# Substitutions in an antibody Fv against a streptococcal ABM domain-containing protein

The target was an ABM domain-containing protein from Streptococcus.

Target sequence: MKIINASFFIKADKREEFLADTLPLIRSSRAESGNISYQLYEAIDTPNQFVMVEEWQDQTAIDQHNSNPLLIQLLENLKMYSSAEPIIKVTEG

Starting Fv, numbered sequentially along each chain: VH: EVQLVQSGAEVKKPGESLKISCKGSGYFLSIYATAWVRQMPGKGLEWMGMIILLESDIRYSPSFQGQVTISADKSITTAYLQWSSLKASDTAMYYCARGLGIYLPVFLYWGQGTLVTVSS VL: DIVMTQTPLSSPVTLGQPASISCRSSQSLVKSNGNTLFSWLQQRPGQPPRLLIYKVSYRASGVPDRFSGSGAGTDFTLKISRVEAEDVGVYYCMQTTQRPFTFGGGTKVEIK

Folding the sequences together gives this model.
Amino acid sequence: MKIINASFFIKADKREEFLADTLPLIRSSRAESGNISYQLYEAIDTPNQFVMVEEWQDQTAIDQHNSNPLLIQLLENLKMYSSAEPIIKVTEG
Amino acid sequence: EVQLVQSGAEVKKPGESLKISCKGSGYFLSIYATAWVRQMPGKGLEWMGMIILLESDIRYSPSFQGQVTISADKSITTAYLQWSSLKASDTAMYYCARGLGIYLPVFLYWGQGTLVTVSS
Amino acid sequence: DIVMTQTPLSSPVTLGQPASISCRSSQSLVKSNGNTLFSWLQQRPGQPPRLLIYKVSYRASGVPDRFSGSGAGTDFTLKISRVEAEDVGVYYCMQTTQRPFTFGGGTKVEIK
């Protein structure tokens, strides 16, 4: 099992656009056969700081997810939405 | 808007060193693969290698391993290709290209190219 | 290394007529995850390569629908349904399923 924590640092005036991209992505990702879980969280004390916590069966599932068109779209828009560079961590679970 | 802007054309002599650049804008360099592609005069395309900064991962085609160095500086969103000692056979157009997503080597964005001419 | 073989080497075409370009790989391009990382590139005279098609059949953003890709396994085809003057150039297939990434030798499309 692989665990991904993708932290996003979002500009206040781009919050709604970021969420509009991510909510369909969450639904699509949960429908992928190798997905165990896919959940977006926001820091209670730091508005617009998000983390996507993802669990995948294996690297093959992650490789397939990397081809998801909604993920590709979010990443293309991410520089515009972000106040800081995202942090992506992958661990074995 | 995503753009890749390469450094200008170079005219060099054999044995000289060279470092050419590919400056990106509109994206975070660290989360995409950046590749270098050679096109010799009148010839097709050859993948030279790529860098993915997120993984500190530099991968070379066997044909170019030890012949060039690929590097990057994420603080200025710039990838580099360099030679320690140029040969006449290095005369070519060199392109940089950016991948489509995280670890997805589908090269959607291309720089304008850097012509390198190596002659006595 | 995966060898990519394109045919024809040159394809002179009358404006408004279709063109078809074939690419064959020396081994299957299907990854264990089911992905086939096969692309078509266009290089107009004096310009950098441009991505037309990725994952066999997906058109890149801004690519006209007269371009279509198909194929499976080792055999792939790019079709241009109605060739326009702006379509002149060299077309390359490319695989990124396995390193080293490799290109076909190119097919020159020109107006006769």

All structures and binding outcomes here were computed rather than measured.

## Step 1: heavy-chain Y103H + light-chain N35D

With heavy-chain Y103H + light-chain N35D, the variant was predicted to outperform the starting design. In CDR-L1, N35 had hydrogen-bonded to target Q64, whereas D35 bonded to target S67, whose hydroxyl is a natural partner for a carboxylate. Light-chain N33 lost its packing against target T60, and heavy-chain residue 103 only grazed target N66 with either ring. The new bond may have helped, but neither substitution was tested alone. Both entered the baseline.

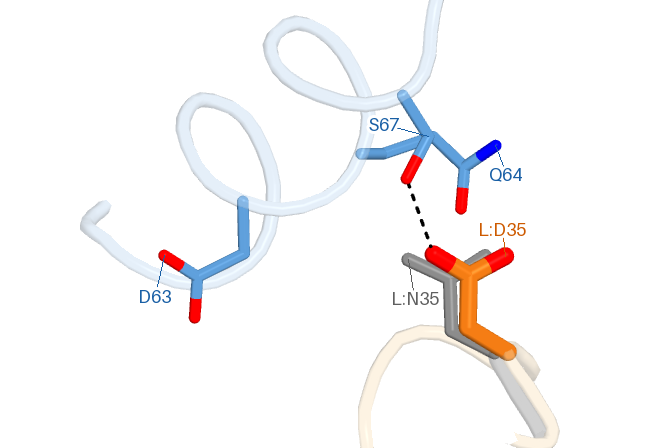
Light-chain N35D beside target D63, Q64 and S67, with the old side chain gray, the new one orange and target residues blue. The close-ups each come from a single predicted structure, whose polar contacts are dashed; the text counts only contacts that most of the models share.

## Step 2: heavy-chain L54Y

Taken on its own, heavy-chain L54Y appeared to disfavor binding in the prediction. Both leucine and tyrosine at this CDR-H2 position rested against target I88, so the contacts offered no clear explanation. Perhaps the larger, more polar ring suited that aliphatic partner less well. Leucine stayed.

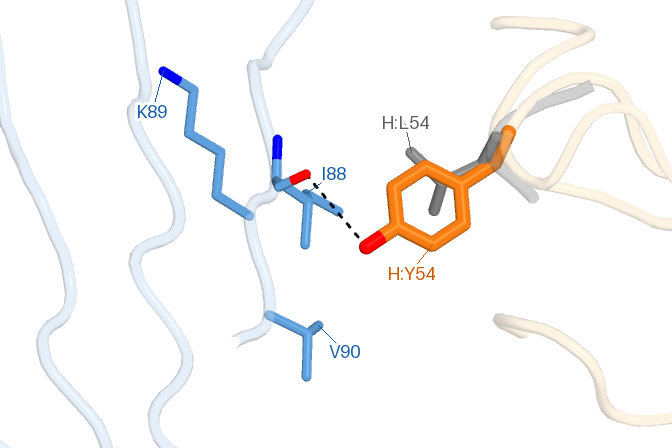
Heavy-chain L54Y with target I88, K89 and V90.

## Step 3: heavy-chain I31L + light-chain S32K

The computed outcome of heavy-chain I31L + light-chain S32K was improved engagement of the target. In CDR-H1, I31 had brushed target L75 and I88, and L31 brushed L78, P86 and I88. Light-chain residue 32 remained at the edge of target T60. Leucine may have fitted the hydrophobic patch better, though such faint contacts could not assign the credit. Both were carried forward.

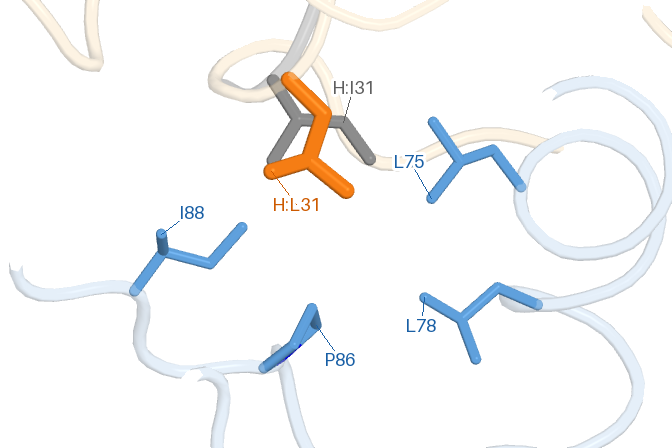
Heavy-chain I31L near target L75, L78, P86 and I88.

## Step 4: heavy-chain L31G + Y32N

Judged against the baseline, the modelled hold of heavy-chain L31G + Y32N was far looser. The variant could not be placed reliably on the target, so its contacts were unknown. Previously, heavy-chain L31 had bordered the hydrophobic patch and Y32 had hydrogen-bonded to the backbone of target L75. Asparagine probably lacked the reach for that bond, and glycine may have made CDR-H1 too flexible. The pair was dropped.

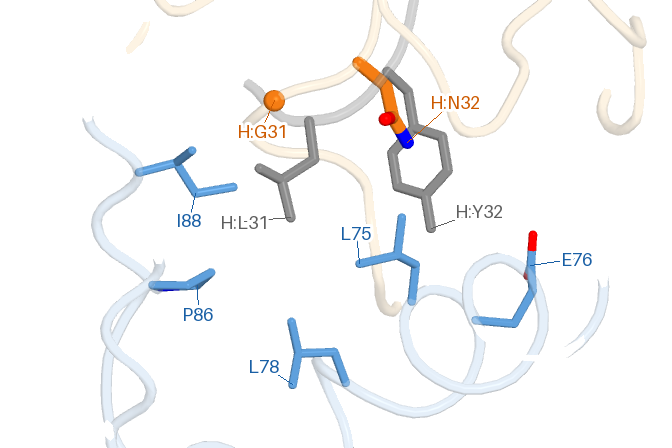
Heavy-chain L31G + Y32N laid onto the earlier design's pose, with target L75, E76, L78, P86 and I88.

## Step 5: heavy-chain L100P + L104I

For heavy-chain L100P + L104I, predicted binding deteriorated sharply. Both CDR-H3 positions still lay against target I72, I104 also reached target N66, and heavy-chain L31 settled onto target I88. However, heavy-chain Y109 lost its hydrogen bond and packing with target E76, and heavy-chain F28 came off target A84. Proline restricts the backbone and has no amide hydrogen, so distortion of the loop was a plausible cause. Neither substitution was kept.

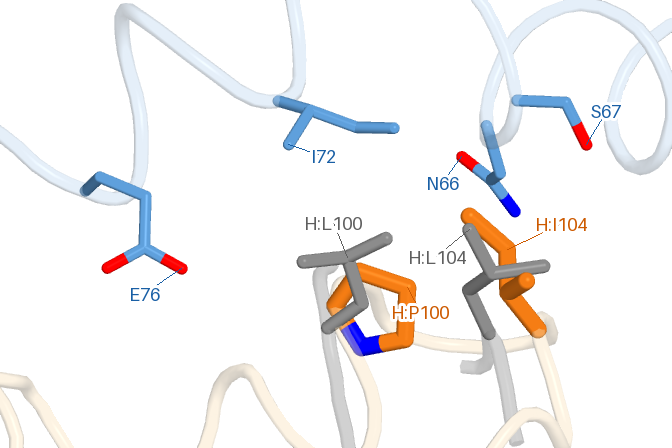
Heavy-chain L100P + L104I with target N66, S67, I72 and E76.

## Step 6: heavy-chain I102L

Once heavy-chain I102L was introduced, the Fv was predicted to bind neither more tightly nor more weakly. Leucine preserved the packing against target L75 but gave up both the backbone hydrogen bond and the packing with target N66. Heavy-chain Y109 also stopped packing against target E76. Keeping an aliphatic side chain on L75 was apparently enough here. The baseline retained isoleucine.

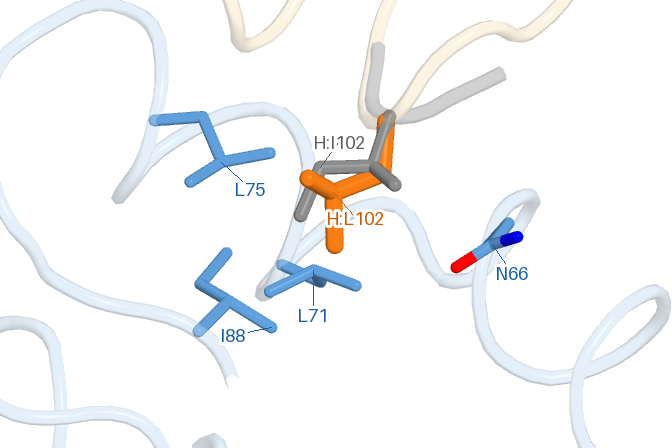
Heavy-chain I102L among target N66, L71, L75 and I88.

## Step 7: heavy-chain G26Y + light-chain D35S

Against heavy-chain G26Y + light-chain D35S, the baseline was predicted to be much the better binder. No dependable bound structure emerged for the variant. In the baseline, heavy-chain G26 had skimmed target K79, and light-chain D35 had bonded to target S67. Tyrosine might have strained a turn that needed glycine, or the shorter serine might have missed S67. Both were discarded.

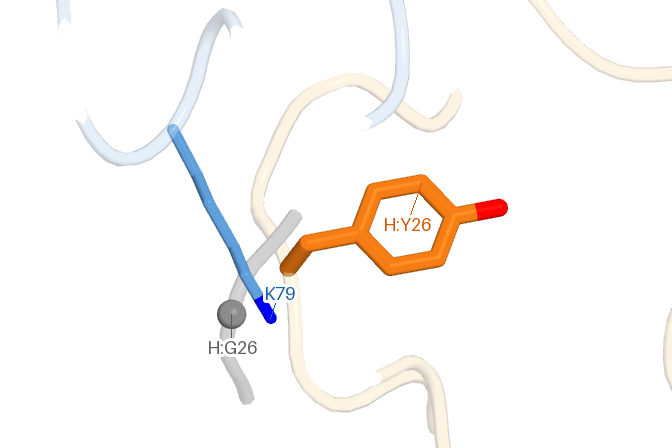
Heavy-chain G26Y next to target K79.

## Step 8: heavy-chain L104I + light-chain Y58N

Taken together, heavy-chain L104I + light-chain Y58N appeared neutral for predicted binding. Heavy-chain I104 again added target N66 to its contact with I72, while light-chain residue 58 had no consistent target partner in either form. The bond from light-chain D35 to target S67 disappeared. The pair was not adopted, but the tolerance of L104I pointed to proline as the likelier problem in step 5.

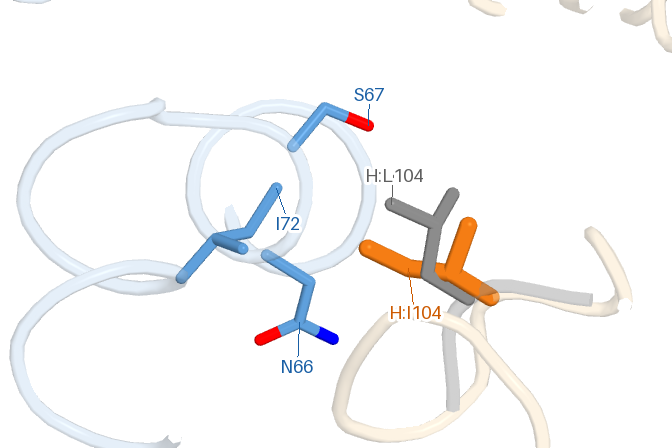
Heavy-chain L104I with target N66, S67 and I72.

## Step 9: heavy-chain I102L + L104I

Combining heavy-chain I102L + L104I left computed engagement essentially unchanged. L102 kept the packing against target N66 and L75 without the backbone hydrogen bond, and I104 met target N66 as well as I72. Light-chain D35 again lost its bond to target S67. Both CDR-H3 positions seemed to accept either aliphatic isomer, and the baseline stood.

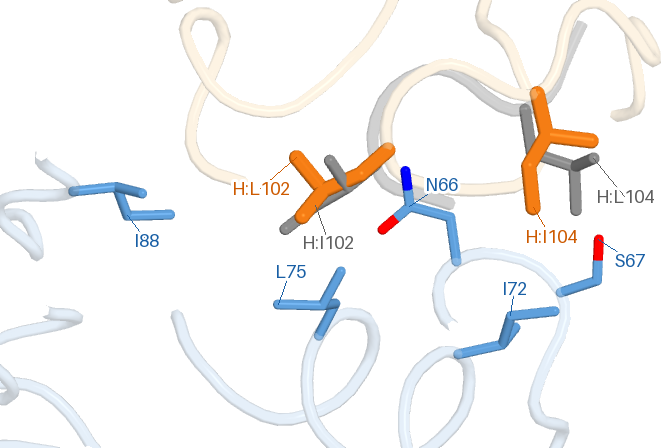
Heavy-chain I102L + L104I with target N66, S67, I72, L75 and I88.

## Step 10: heavy-chain Y27F + F28W

Compared with the baseline, heavy-chain Y27F + F28W had a looser predicted hold. Residue 27 still only grazed target K79, and W28 covered the same target residues as F28: L78, K79, S82, A84, E85 and P86. The contacts therefore did not explain the loss. The indole may have been too bulky, or the hydroxyl of Y27 may have supported the loop. Neither substitution was retained.

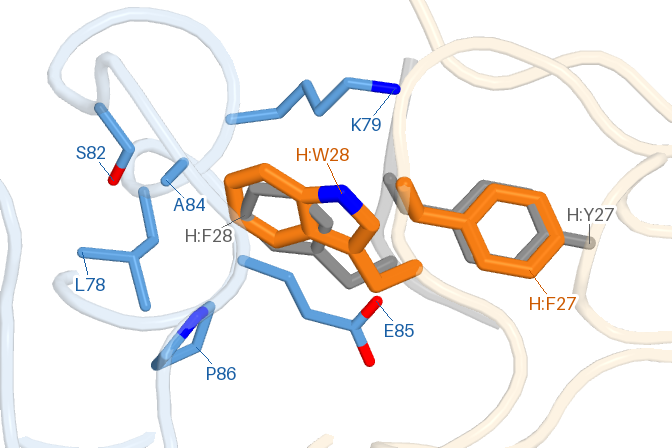
Heavy-chain Y27F + F28W with target L78, K79, S82, A84, E85 and P86.

## Step 11: heavy-chain L54V + R98M

With heavy-chain L54V + R98M, modelled binding fell far below the baseline. The shorter valine no longer held target I88, and neutral methionine could not replace the salt bridge from R98 to target E76. The Fv shifted, gaining packing from heavy-chain L31 to target I88 and from heavy-chain L100 to target N66 and L75. Meanwhile, heavy-chain S30 and Y32 lost their hydrogen bonds to target E85 and L75, and heavy-chain F28 left target A84. The salt bridge may have anchored the pose, although its effect was not isolated. The pair was rejected.

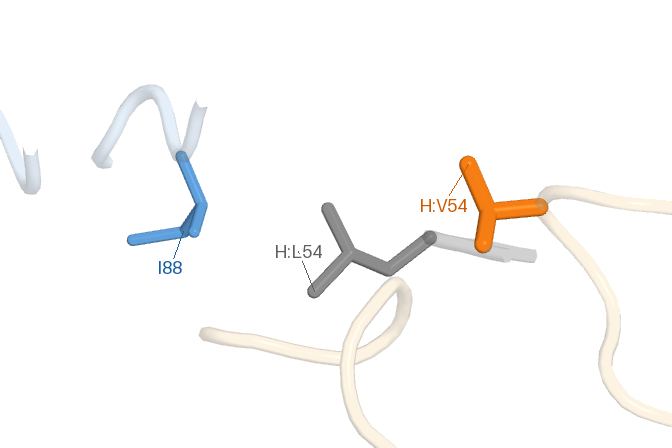
Heavy-chain L54V beside target I88.

## Step 12: heavy-chain A33W

Once heavy-chain A33W was in place, the Fv became a tighter predicted binder. Neither alanine nor tryptophan made a persistent target contact, and heavy-chain L54 actually lost its packing against target I88. The contacts could not account for the gain; the indole may have filled space among the antibody's own loops. W33 joined the baseline.

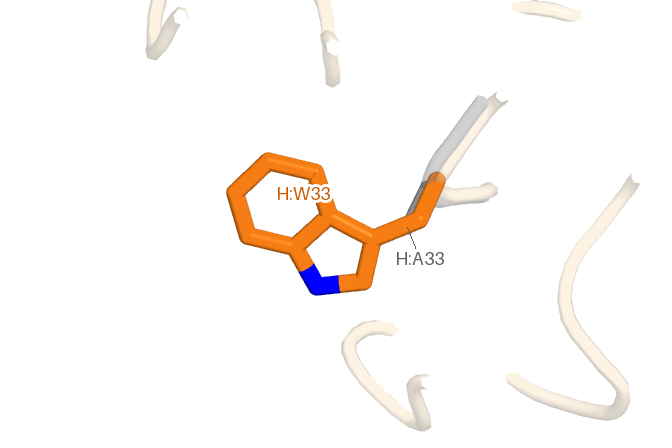
Heavy-chain A33W, with no target residue close enough to draw.

## Step 13: heavy-chain L100N

Heavy-chain L100N left the baseline by far the better predicted binder. Leucine had sat against target I72, whereas asparagine only brushed I72 and E76. Heavy-chain Y109 lost its bond to target E76, and heavy-chain F28 lost target A84. Heavy-chain I102 exchanged packing for a backbone hydrogen bond at target N66, and light-chain N33 gained packing against target Q64. A polar amide was probably a poor partner for I72, so leucine remained.

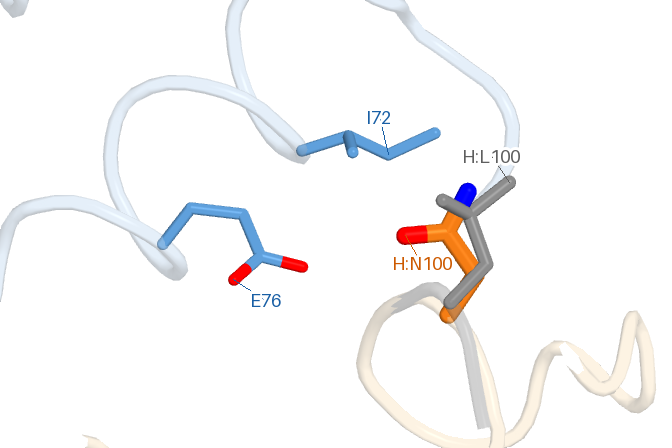
Heavy-chain L100N with target I72 and E76.

## Step 14: heavy-chain F28Y + Y109A

As a pair, heavy-chain F28Y + Y109A appeared to disfavor binding strongly in the model. The variant had no trustworthy pose from which to read contacts. Alanine removed the ring and hydroxyl that had engaged target E76, while Y28 added a hydroxyl to the ring that had nestled between target L78 and P86. Either could have done the damage, and both were set aside.

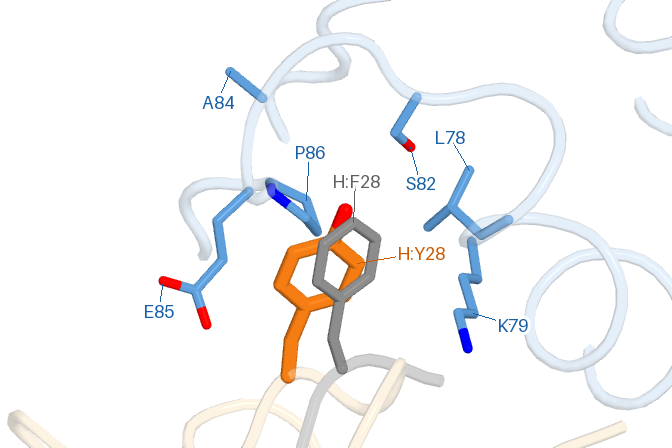
Heavy-chain F28Y with target L78, K79, S82, A84, E85 and P86.

## Step 15: heavy-chain I52F

The predicted outcome of heavy-chain I52F was an improvement in binding. This CDR-H2 position had no stable target contact before or after. Elsewhere, heavy-chain contacts seen in the starting design returned: L54 against target I88, the framework K74 salt bridge to target E85, and the I102 backbone bond to target N66. Phenylalanine may thus have acted indirectly, by supporting the binding loops. It was carried forward.

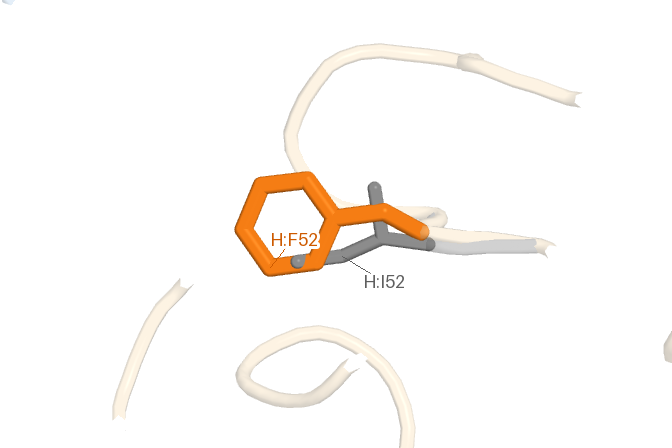
Heavy-chain I52F, with no target residue near enough to show.

## Step 16: light-chain N33S

Judged against the baseline, the computed hold of light-chain N33S was neither firmer nor looser. Asparagine had skimmed target T60, D63 and Q64, while serine packed against Q64 and made a backbone hydrogen bond with it. Light-chain K55 also gained contact with target S67. These additions brought no evident benefit, and N33 stayed.

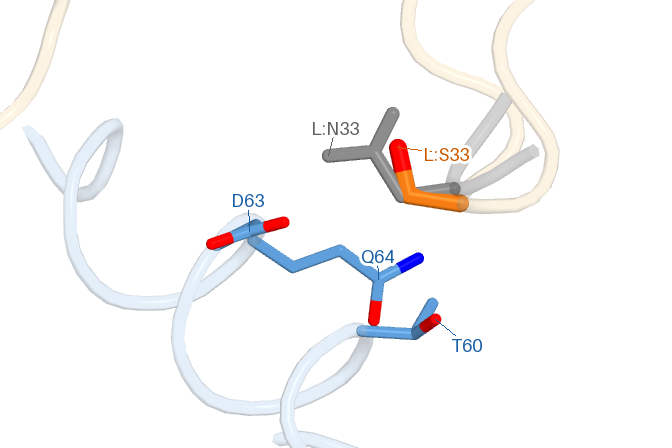
Light-chain N33S near target T60, D63 and Q64.

## The final design and what the predictions favor

The best design came from step 15 and was predicted to bind far better than the start. It carried heavy-chain I31L + A33W + I52F + Y103H and light-chain S32K + N35D, and its interface was modelled with confidence.

Final Fv: VH: EVQLVQSGAEVKKPGESLKISCKGSGYFLSLYWTAWVRQMPGKGLEWMGMIFLLESDIRYSPSFQGQVTISADKSITTAYLQWSSLKASDTAMYYCARGLGIHLPVFLYWGQGTLVTVSS VL: DIVMTQTPLSSPVTLGQPASISCRSSQSLVKKNGDTLFSWLQQRPGQPPRLLIYKVSYRASGVPDRFSGSGAGTDFTLKISRVEAEDVGVYYCMQTTQRPFTFGGGTKVEIK

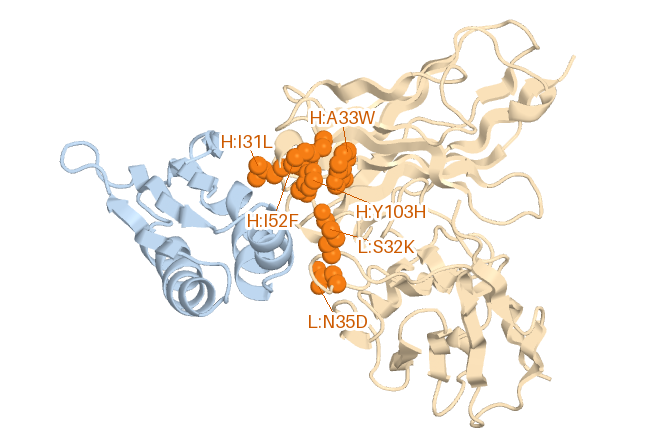
The whole final complex, with the target pale blue, the binder pale orange and side chains that differ from the start as orange spheres.

The predictions favor an interface carried by the heavy chain and built on hydrophobic packing. In CDR-H3, that means L100 against target I72 and either leucine or isoleucine at 102 and 104. In the other heavy-chain loops, it means F28 on the target surface from L78 to P86, L31 against target P86, and L54 against target I88. Aromatic residues at heavy-chain 33 and 52 were each favored without any lasting target contact.

Around that packing, the models favor keeping partners for the target's glutamates: heavy-chain R98 and Y109 for E76, and heavy-chain K74 and S30 for E85, in each case a positive charge and a hydroxyl. Heavy-chain Y32 supplied a bond to the backbone of target L75. Light-chain D35 supplied one to target S67, though some variants lost it at no net cost.

The predictions argue against asparagine, and probably proline, at heavy-chain 100, and against tyrosine at heavy-chain 54. With less certainty, because those substitutions came in pairs, they also discourage enlarging heavy-chain G26 or F28, shortening heavy-chain L31, Y32, L54 or Y109, and removing the charge of heavy-chain R98 or light-chain D35.